The target was a type II toxin-antitoxin system PemK/MazF family toxin from Bacillota.

Target sequence: MRLVAINTALLDKYKNDSEILTKSKRPYVLVIRLKYKAKKYDFAVPIRSNIPASAPKEQYFALPPRASTRPKNRHGLHYIKMFPVTKQYLVRYRTEGNAFALLIQNIIDKNQKKIVEHCQSYLNSYAKGNHPAFSTDIDYLISQLYPDSNSFTDS

Starting minibinder sequence: MTAEEEMADFTRFLLIAMRDAILEFLREAERDGMSVETTLERIAFIIRQYMEAYEEELRQHLAQ

In silico complex, binder last:
Amino acid sequence: MRLVAINTALLDKYKNDSEILTKSKRPYVLVIRLKYKAKKYDFAVPIRSNIPASAPKEQYFALPPRASTRPKNRHGLHYIKMFPVTKQYLVRYRTEGNAFALLIQNIIDKNQKKIVEHCQSYLNSYAKGNHPAFSTDIDYLISQLYPDSNSFTDS
Amino acid sequence: MTAEEEMADFTRFLLIAMRDAILEFLREAERDGMSVETTLERIAFIIRQYMEAYEEELRQHLAQ
Repeated sequence: MRLVAINTALLDKYKNDSEILTKSKRPYVLVIRLKYKAKKYDFAVPIRSNIPASAPKEQYFALPPRASTRPKNRHGLHYIKMFPVTKQYLVRYRTEGNAFALLIQNIIDKNQKKIVEHCQSYLNSYAKGNHPAFSTDIDYLISQLYPDSNSFTDS
Repeated sequence: MTAEEEMADFTRFLLIAMRDAILEFLREAERDGMSVETTLERIAFIIRQYMEAYEEELRQHLAQ
């Protein structure tokens, strides 16, 4: 699984969703070919240093903490903040000489099947109408990324 | 790379990352005038979370 950064042009495109995390240098995990409402999309899943530990365990994948991670919070891959992405918005996340980034990359690679399964399960639940508090608006974001797919009547 | 070499690399990166997280946190604690008790609680939290990551990796390694 690739660690990526996201071009600010995409974050600007998504600015009307207040649940989109806007920090431009944030690492994301790229998860390709996830199924949502009978179509396949690529998603960026953000890594956050302070997800509330009280959050349901299925909403994130725990990672080792950063110095800034508070005891009531967890560092992790935050599934409910995922958003659709295309190749043009992907920026390489450099891991060379960074032991923490290399550790995170190793953990993510070894848990790839589990992370993909969690992401797919989340999208399946979301498609059925289960929208957790603080989740991104997946349908809205797809419409912003793929405006031609909305051209069936008024493009 | 062998499974043993992968485990050694993981352990090395984990220990370095934990050291750096603790050192960075200690600088924050000094800057903010944090109490000794709170500082020790935060260090214990960092260590426990890194121990959990190590234990999971070891469990996966031994299952191979």

All structures and binding effects described here were computed, not measured.

In the first trial, Phe45Met appeared in the model to leave the binder far worse at binding than the parent sequence, meaning the best design so far. Phe45, on the binder's second helix, had rested against target loop residues Thr69, Arg70 and Pro71. The variant had no reliable bound pose, perhaps because a flexible methionine could not replace a flat ring.

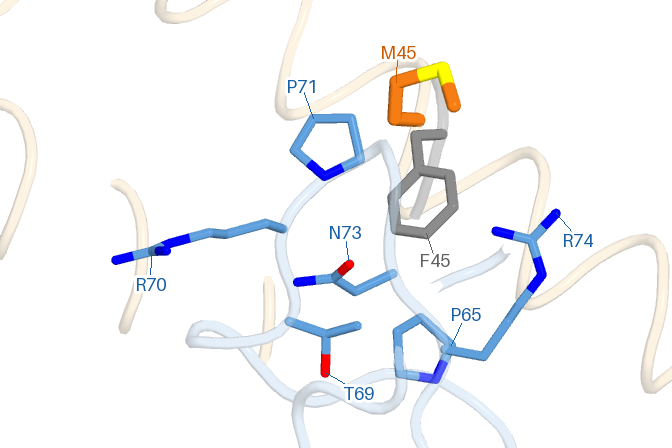
Phe45Met near target Thr69, Arg70 and Pro71, with the old side chain gray, the new one orange and target residues blue. Throughout, dashed lines are the polar contacts of just the one model drawn; some don't hold up in repeat predictions, and the text doesn't count them.

Predicted affinity after Gln49Asp stood far below that of the parent sequence. One helical turn beyond position 45, the glutamine had lain against target Pro65 and Arg74. Aspartate is shorter and charged, and may have failed to cover that surface, although its placement was too uncertain to tell.

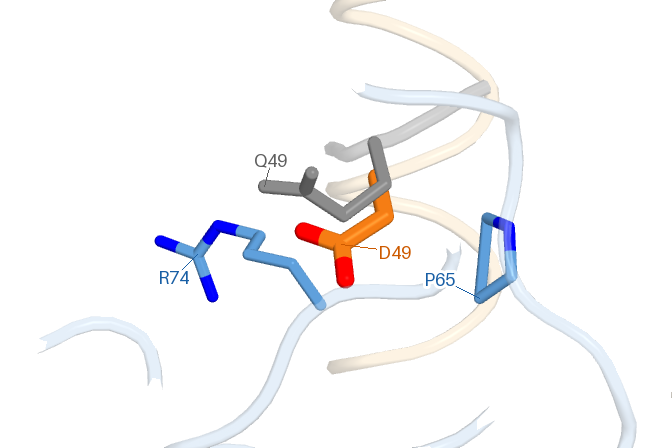
Gln49Asp beside target Pro65 and Arg74.

The modelled interface for Phe45Tyr was likely much worse than that of the parent sequence. The swap added only a hydroxyl to the ring facing target Thr69, Arg70 and Pro71, yet no dependable complex emerged. The site may have had little room for the extra polar group.

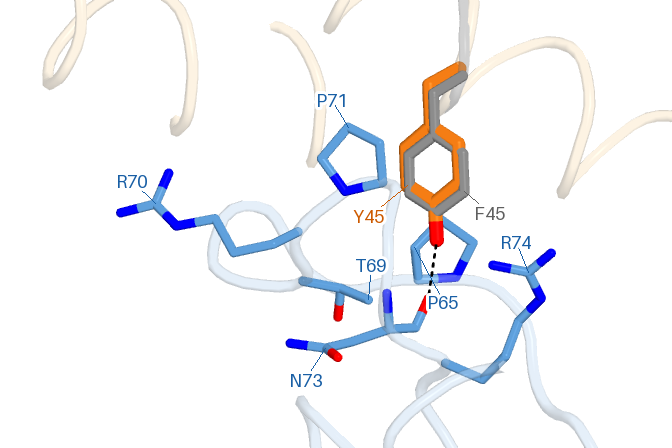
Phe45Tyr with target Thr69, Arg70 and Pro71.

In the model, Tyr50Ile appeared to weaken binding greatly. Tyr50, on the binder's second helix, had touched target Pro64 and Pro65 and hydrogen-bonded to the Pro65 backbone. Isoleucine offers neither a ring to lay against proline nor a polar tip, which may explain why the pose became uncertain.

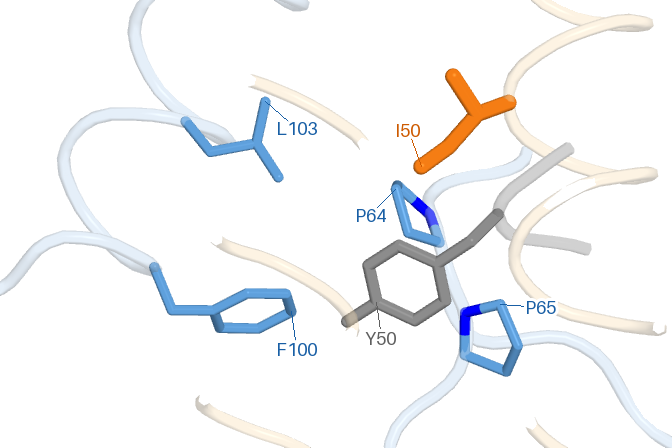
Tyr50Ile among target Pro64, Pro65, Phe100 and Leu103.

Computed affinity after Arg42Met fell far below that of the parent sequence. From the second helix, the arginine had contacted target Pro71 and hydrogen-bonded to the backbone of target Ala67. A methionine side chain cannot donate that bond, a plausible reason why this variant could not be placed reliably.

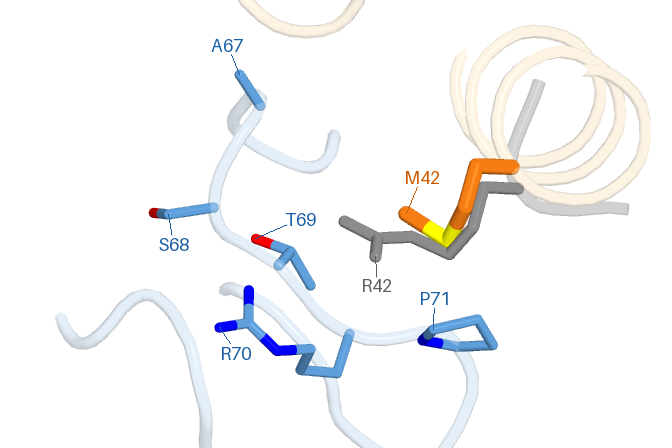
Arg42Met along the target loop from Ala67 to Pro71.

For Tyr50Arg, the predicted interface was likely far poorer than that of the parent sequence. No convincing arrangement replaced the tyrosine's contacts with target Pro64 and Pro65. Since arginine can also donate hydrogen bonds, both swaps here suggested a need for tyrosine's particular shape.

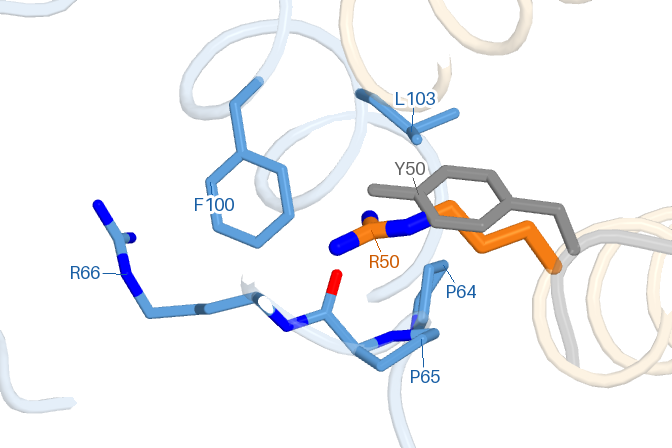
Tyr50Arg laid onto the earlier design's pose, near target Pro64, Pro65 and Arg66.

Glu57Leu appeared to leave the binder much worse at binding in the model. The glutamate, late in the second helix, had leaned on target Lys110 and formed a salt bridge with it. Leucine left the pose unresolved, possibly because a nonpolar side chain suited this polar patch badly.

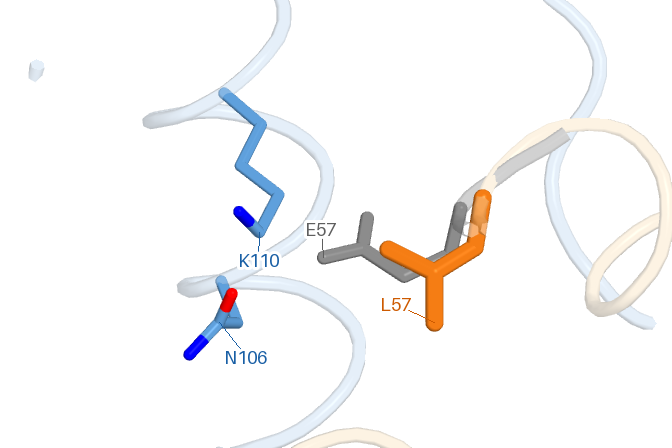
Glu57Leu near target Asn106 and Lys110.

Expected affinity after Ala17Trp/Glu57Asn stood far below that of the parent sequence. Binder Ala17, on the first helix, had sat against target Phe100, while binder Glu57 had paired with target Lys110. Tryptophan may have crowded one site and asparagine fallen short at the other, but the pose was unreliable and the effects could not be separated.

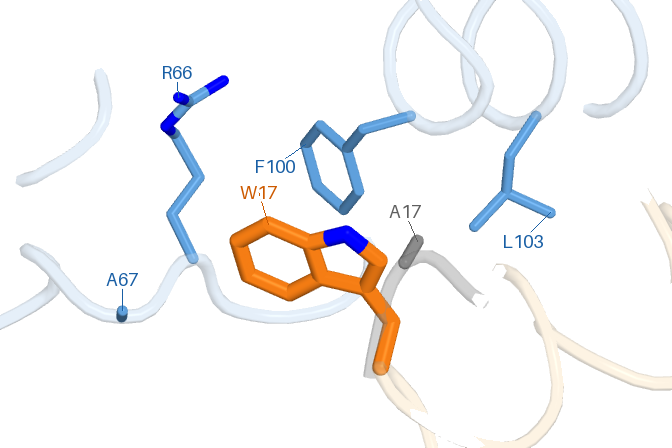
Ala17Trp with target Arg66, Ala67, Phe100 and Leu103.

The computed interface for Phe45Leu was likely far worse than that of the parent sequence, which remained the starting design. Leucine gave no trustworthy pose to compare with the ring's fit against target Thr69, Arg70 and Pro71. As with methionine, hydrophobicity alone seemed insufficient.

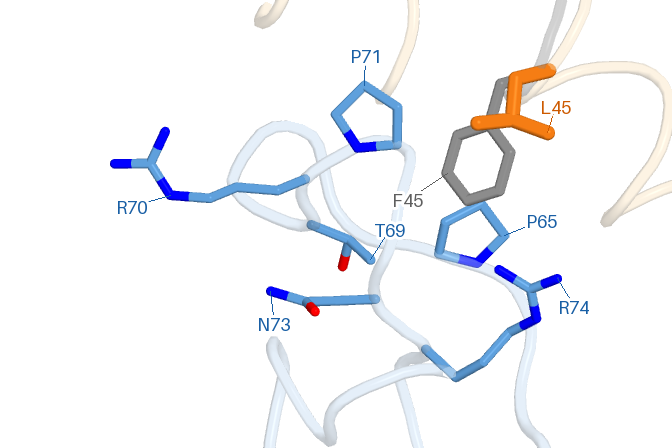
Phe45Leu beside target Thr69, Arg70 and Pro71.

In the model, Phe13Leu appeared to improve binding, and the swap was carried forward. Both side chains reached from the first helix to Leu102 and Leu103 on a target helix. The smaller leucine may have fitted more comfortably, but the unchanged partners did not explain the gain.

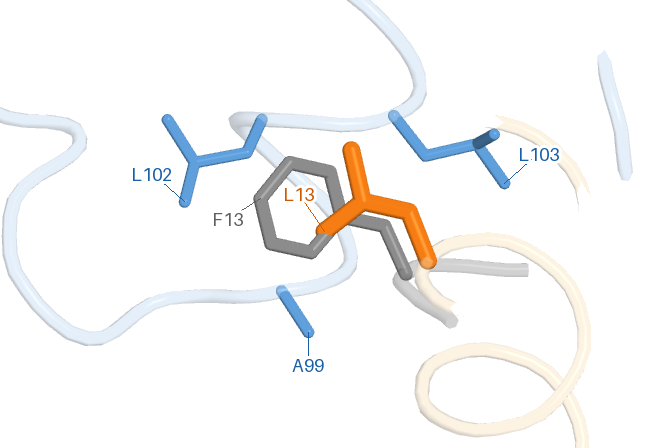
Phe13Leu facing target Ala99, Leu102 and Leu103.

Predicted affinity after Asp9Leu/Ala21Glu stood above that of the parent sequence, and both first-helix swaps were kept. Binder position 9 had no persistent target contact before or after. At position 21, alanine had only grazed target Pro65 and Ala67, whereas glutamate lay against target Arg66 and Phe100, formed a salt bridge with Arg66 and hydrogen-bonded to the Ala67 backbone. Its reach and polar tip plausibly suited that loop, although neither swap was tested alone.

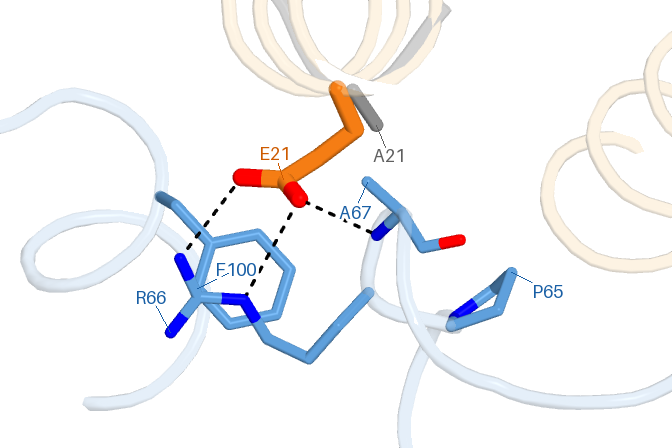
Ala21Glu among target Pro65, Arg66, Ala67 and Phe100.

The modelled interface for Glu24Leu was likely about equal to that of the parent sequence, so glutamate stayed. Either side chain touched target Ala67 from the first helix, suggesting that this contact did not depend on charge.

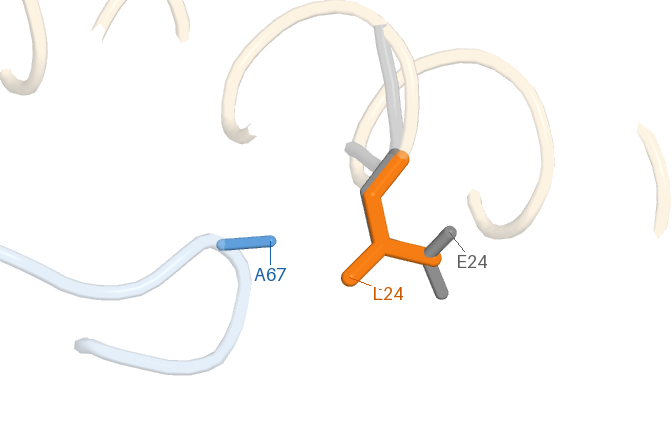
Glu24Leu next to target Ala67.

Phe10Asn/Phe45Thr appeared to make modelled binding far weaker. Binder position 10, on the first helix, traded hydrophobic contact with target Leu103 and Ile107 for a hydrogen bond to target Asn106. Binder Thr45 kept target Pro71 but lost Thr69 and Arg70. Elsewhere, binder Ala53 met target Pro64, while binder Ala17 and Gln49 parted from target Leu103 and Arg74, respectively. The new contacts apparently could not compensate for two missing rings, though each swap's share was unknown.

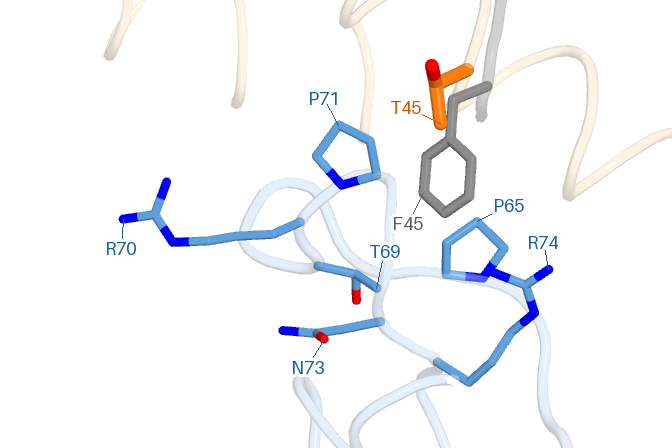
Phe45Thr near target Thr69, Arg70, Pro71 and Arg74.

Computed affinity after Ala17Val/Glu21Gln stood roughly level with that of the parent sequence, and neither swap was kept. Valine added target Ala99 to the existing contacts with Phe100 and Leu103. Glutamine lost the salt bridge but still touched target Arg66 and Phe100 and bonded to the Ala67 backbone. Target Ala99 also gained binder Leu13 and lost binder Ile16, and binder Glu6 formed a salt bridge with target Lys110. Either the charge at position 21 was dispensable or these changes offset its loss.

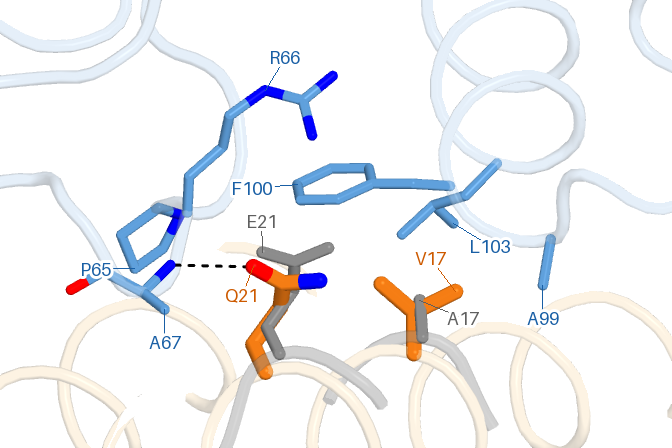
Ala17Val/Glu21Gln with target Arg66, Ala67, Ala99, Phe100 and Leu103.

For Asp20Trp, the predicted interface was likely worse than that of the parent sequence. The first-helix aspartate had only brushed target Ala99, and tryptophan found no lasting partner, so the contacts left the decline unexplained.

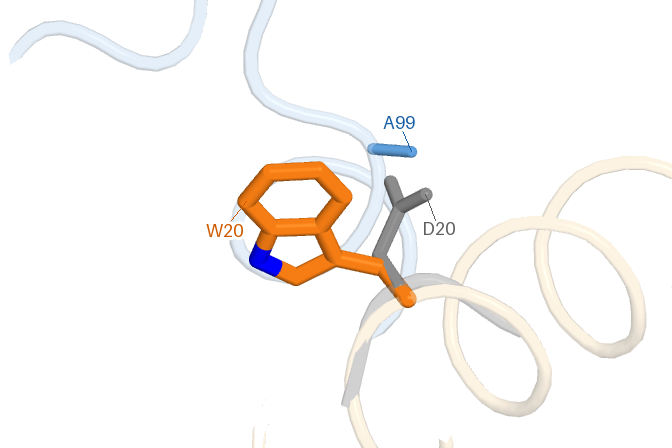
Asp20Trp near target Ala99.

In the model, Leu14Ala appeared to leave binding about the same, and leucine was retained. Alanine still reached target Leu103 from the first helix, suggesting that the extra bulk contributed little.

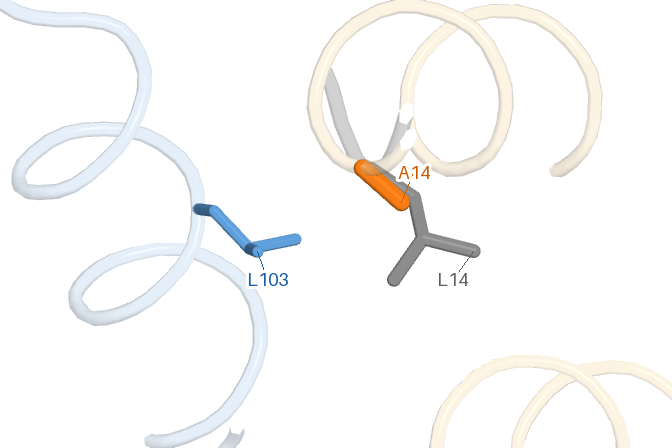
Leu14Ala beside target Leu103.

Expected affinity after Phe45His stood below that of the parent sequence. Histidine touched target Pro71 and hydrogen-bonded to its backbone but gave up Thr69 and Arg70, while binder Gln49 lost target Arg74. The smaller, more polar ring seemed an incomplete substitute for phenylalanine's broad coverage.

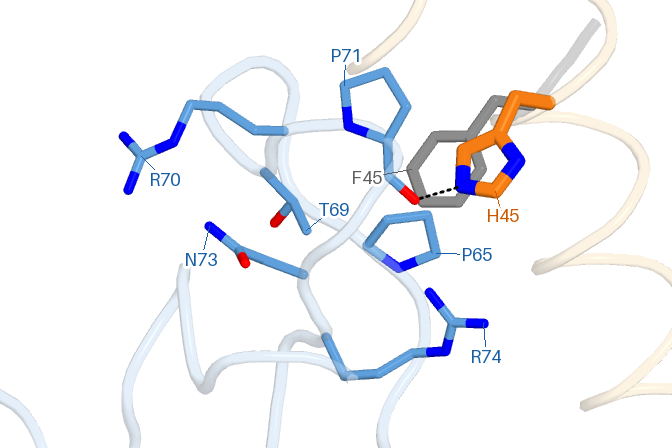
Phe45His with target Thr69, Arg70, Pro71 and Arg74.

The computed interface for Glu21Tyr was likely far worse than that of the parent sequence. Tyrosine lay along target Pro65, Arg66 and Ala67 and bonded to the backbone of Arg66 instead of Ala67, losing the salt bridge and the contact with target Phe100. Binder Ala17 and Phe25 separated from target Leu103 and Ala67, respectively, and binder Arg42 lost a hydrogen bond to the target Thr69 backbone. The bulky ring may have displaced its neighbours.

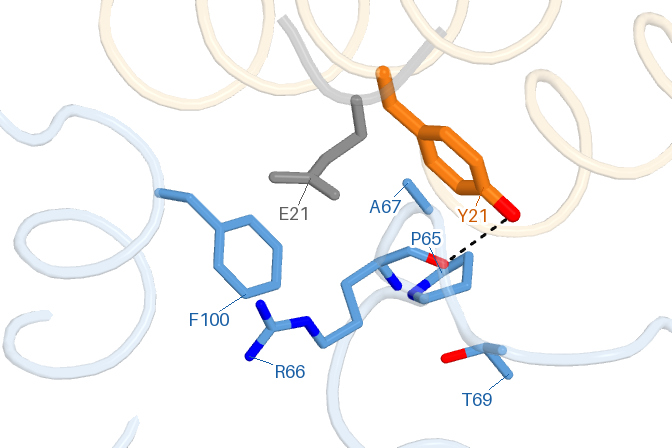
Glu21Tyr among target Pro65, Arg66, Ala67, Thr69 and Phe100.

Glu57Arg appeared to strengthen binding in the model and was carried forward. Arginine stayed against target Lys110, replacing the salt bridge with a close approach of like charges, and hydrogen-bonded to target Asn106. Binder Gln60 also gained contact with target Lys110. These additions may have outweighed the repulsion, and comparison with Glu57Leu suggested that a long polar side chain mattered more than negative charge.

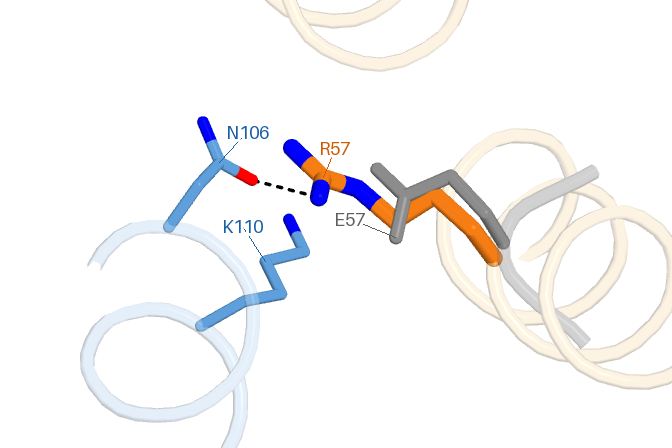
Glu57Arg near target Asn106 and Lys110.

The best design overall carried Asp9Leu/Phe13Leu/Ala21Glu/Glu57Arg and was predicted to bind far better than the starting design.

Final sequence: MTAEEEMALFTRLLLIAMRDEILEFLREAERDGMSVETTLERIAFIIRQYMEAYEERLRQHLAQ

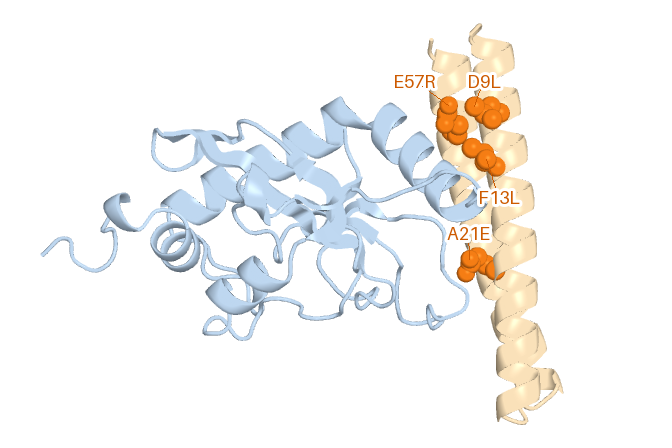
The final complex, with the target pale blue, the binder pale orange and side chains that differ from the start as orange spheres.

The predictions favored a binder that engaged both the target loop from Pro64 to Arg74 and the helical surface from Ala99 to Lys114. Against the loop, they favored binder Arg42 for its backbone hydrogen bond, Phe45 for its unmodified ring, Gln49 for its reach and Tyr50 for its ring and hydroxyl. Every replacement tried at those positions lowered predicted binding. Binder position 21 suited glutamate, or glutamine when accompanied by Val17.

Against the helical surface, the favored binder had a hydrophobic face with Phe10, leucine rather than phenylalanine at 13 and a small residue at 17, although positions 10 and 17 were varied only in pairs. Its polar end favored Arg57, accompanied by Glu56 pairing with target Lys114, and Gln60 and Gln64 hydrogen-bonding to target Asn111 and Lys110, respectively. Binder positions 14 and 24 tolerated the swaps tried. The predictions argued against bulky aromatics at 20, 21 and possibly 17, against leucine at 57, and against trading broad ring contacts for an isolated hydrogen bond.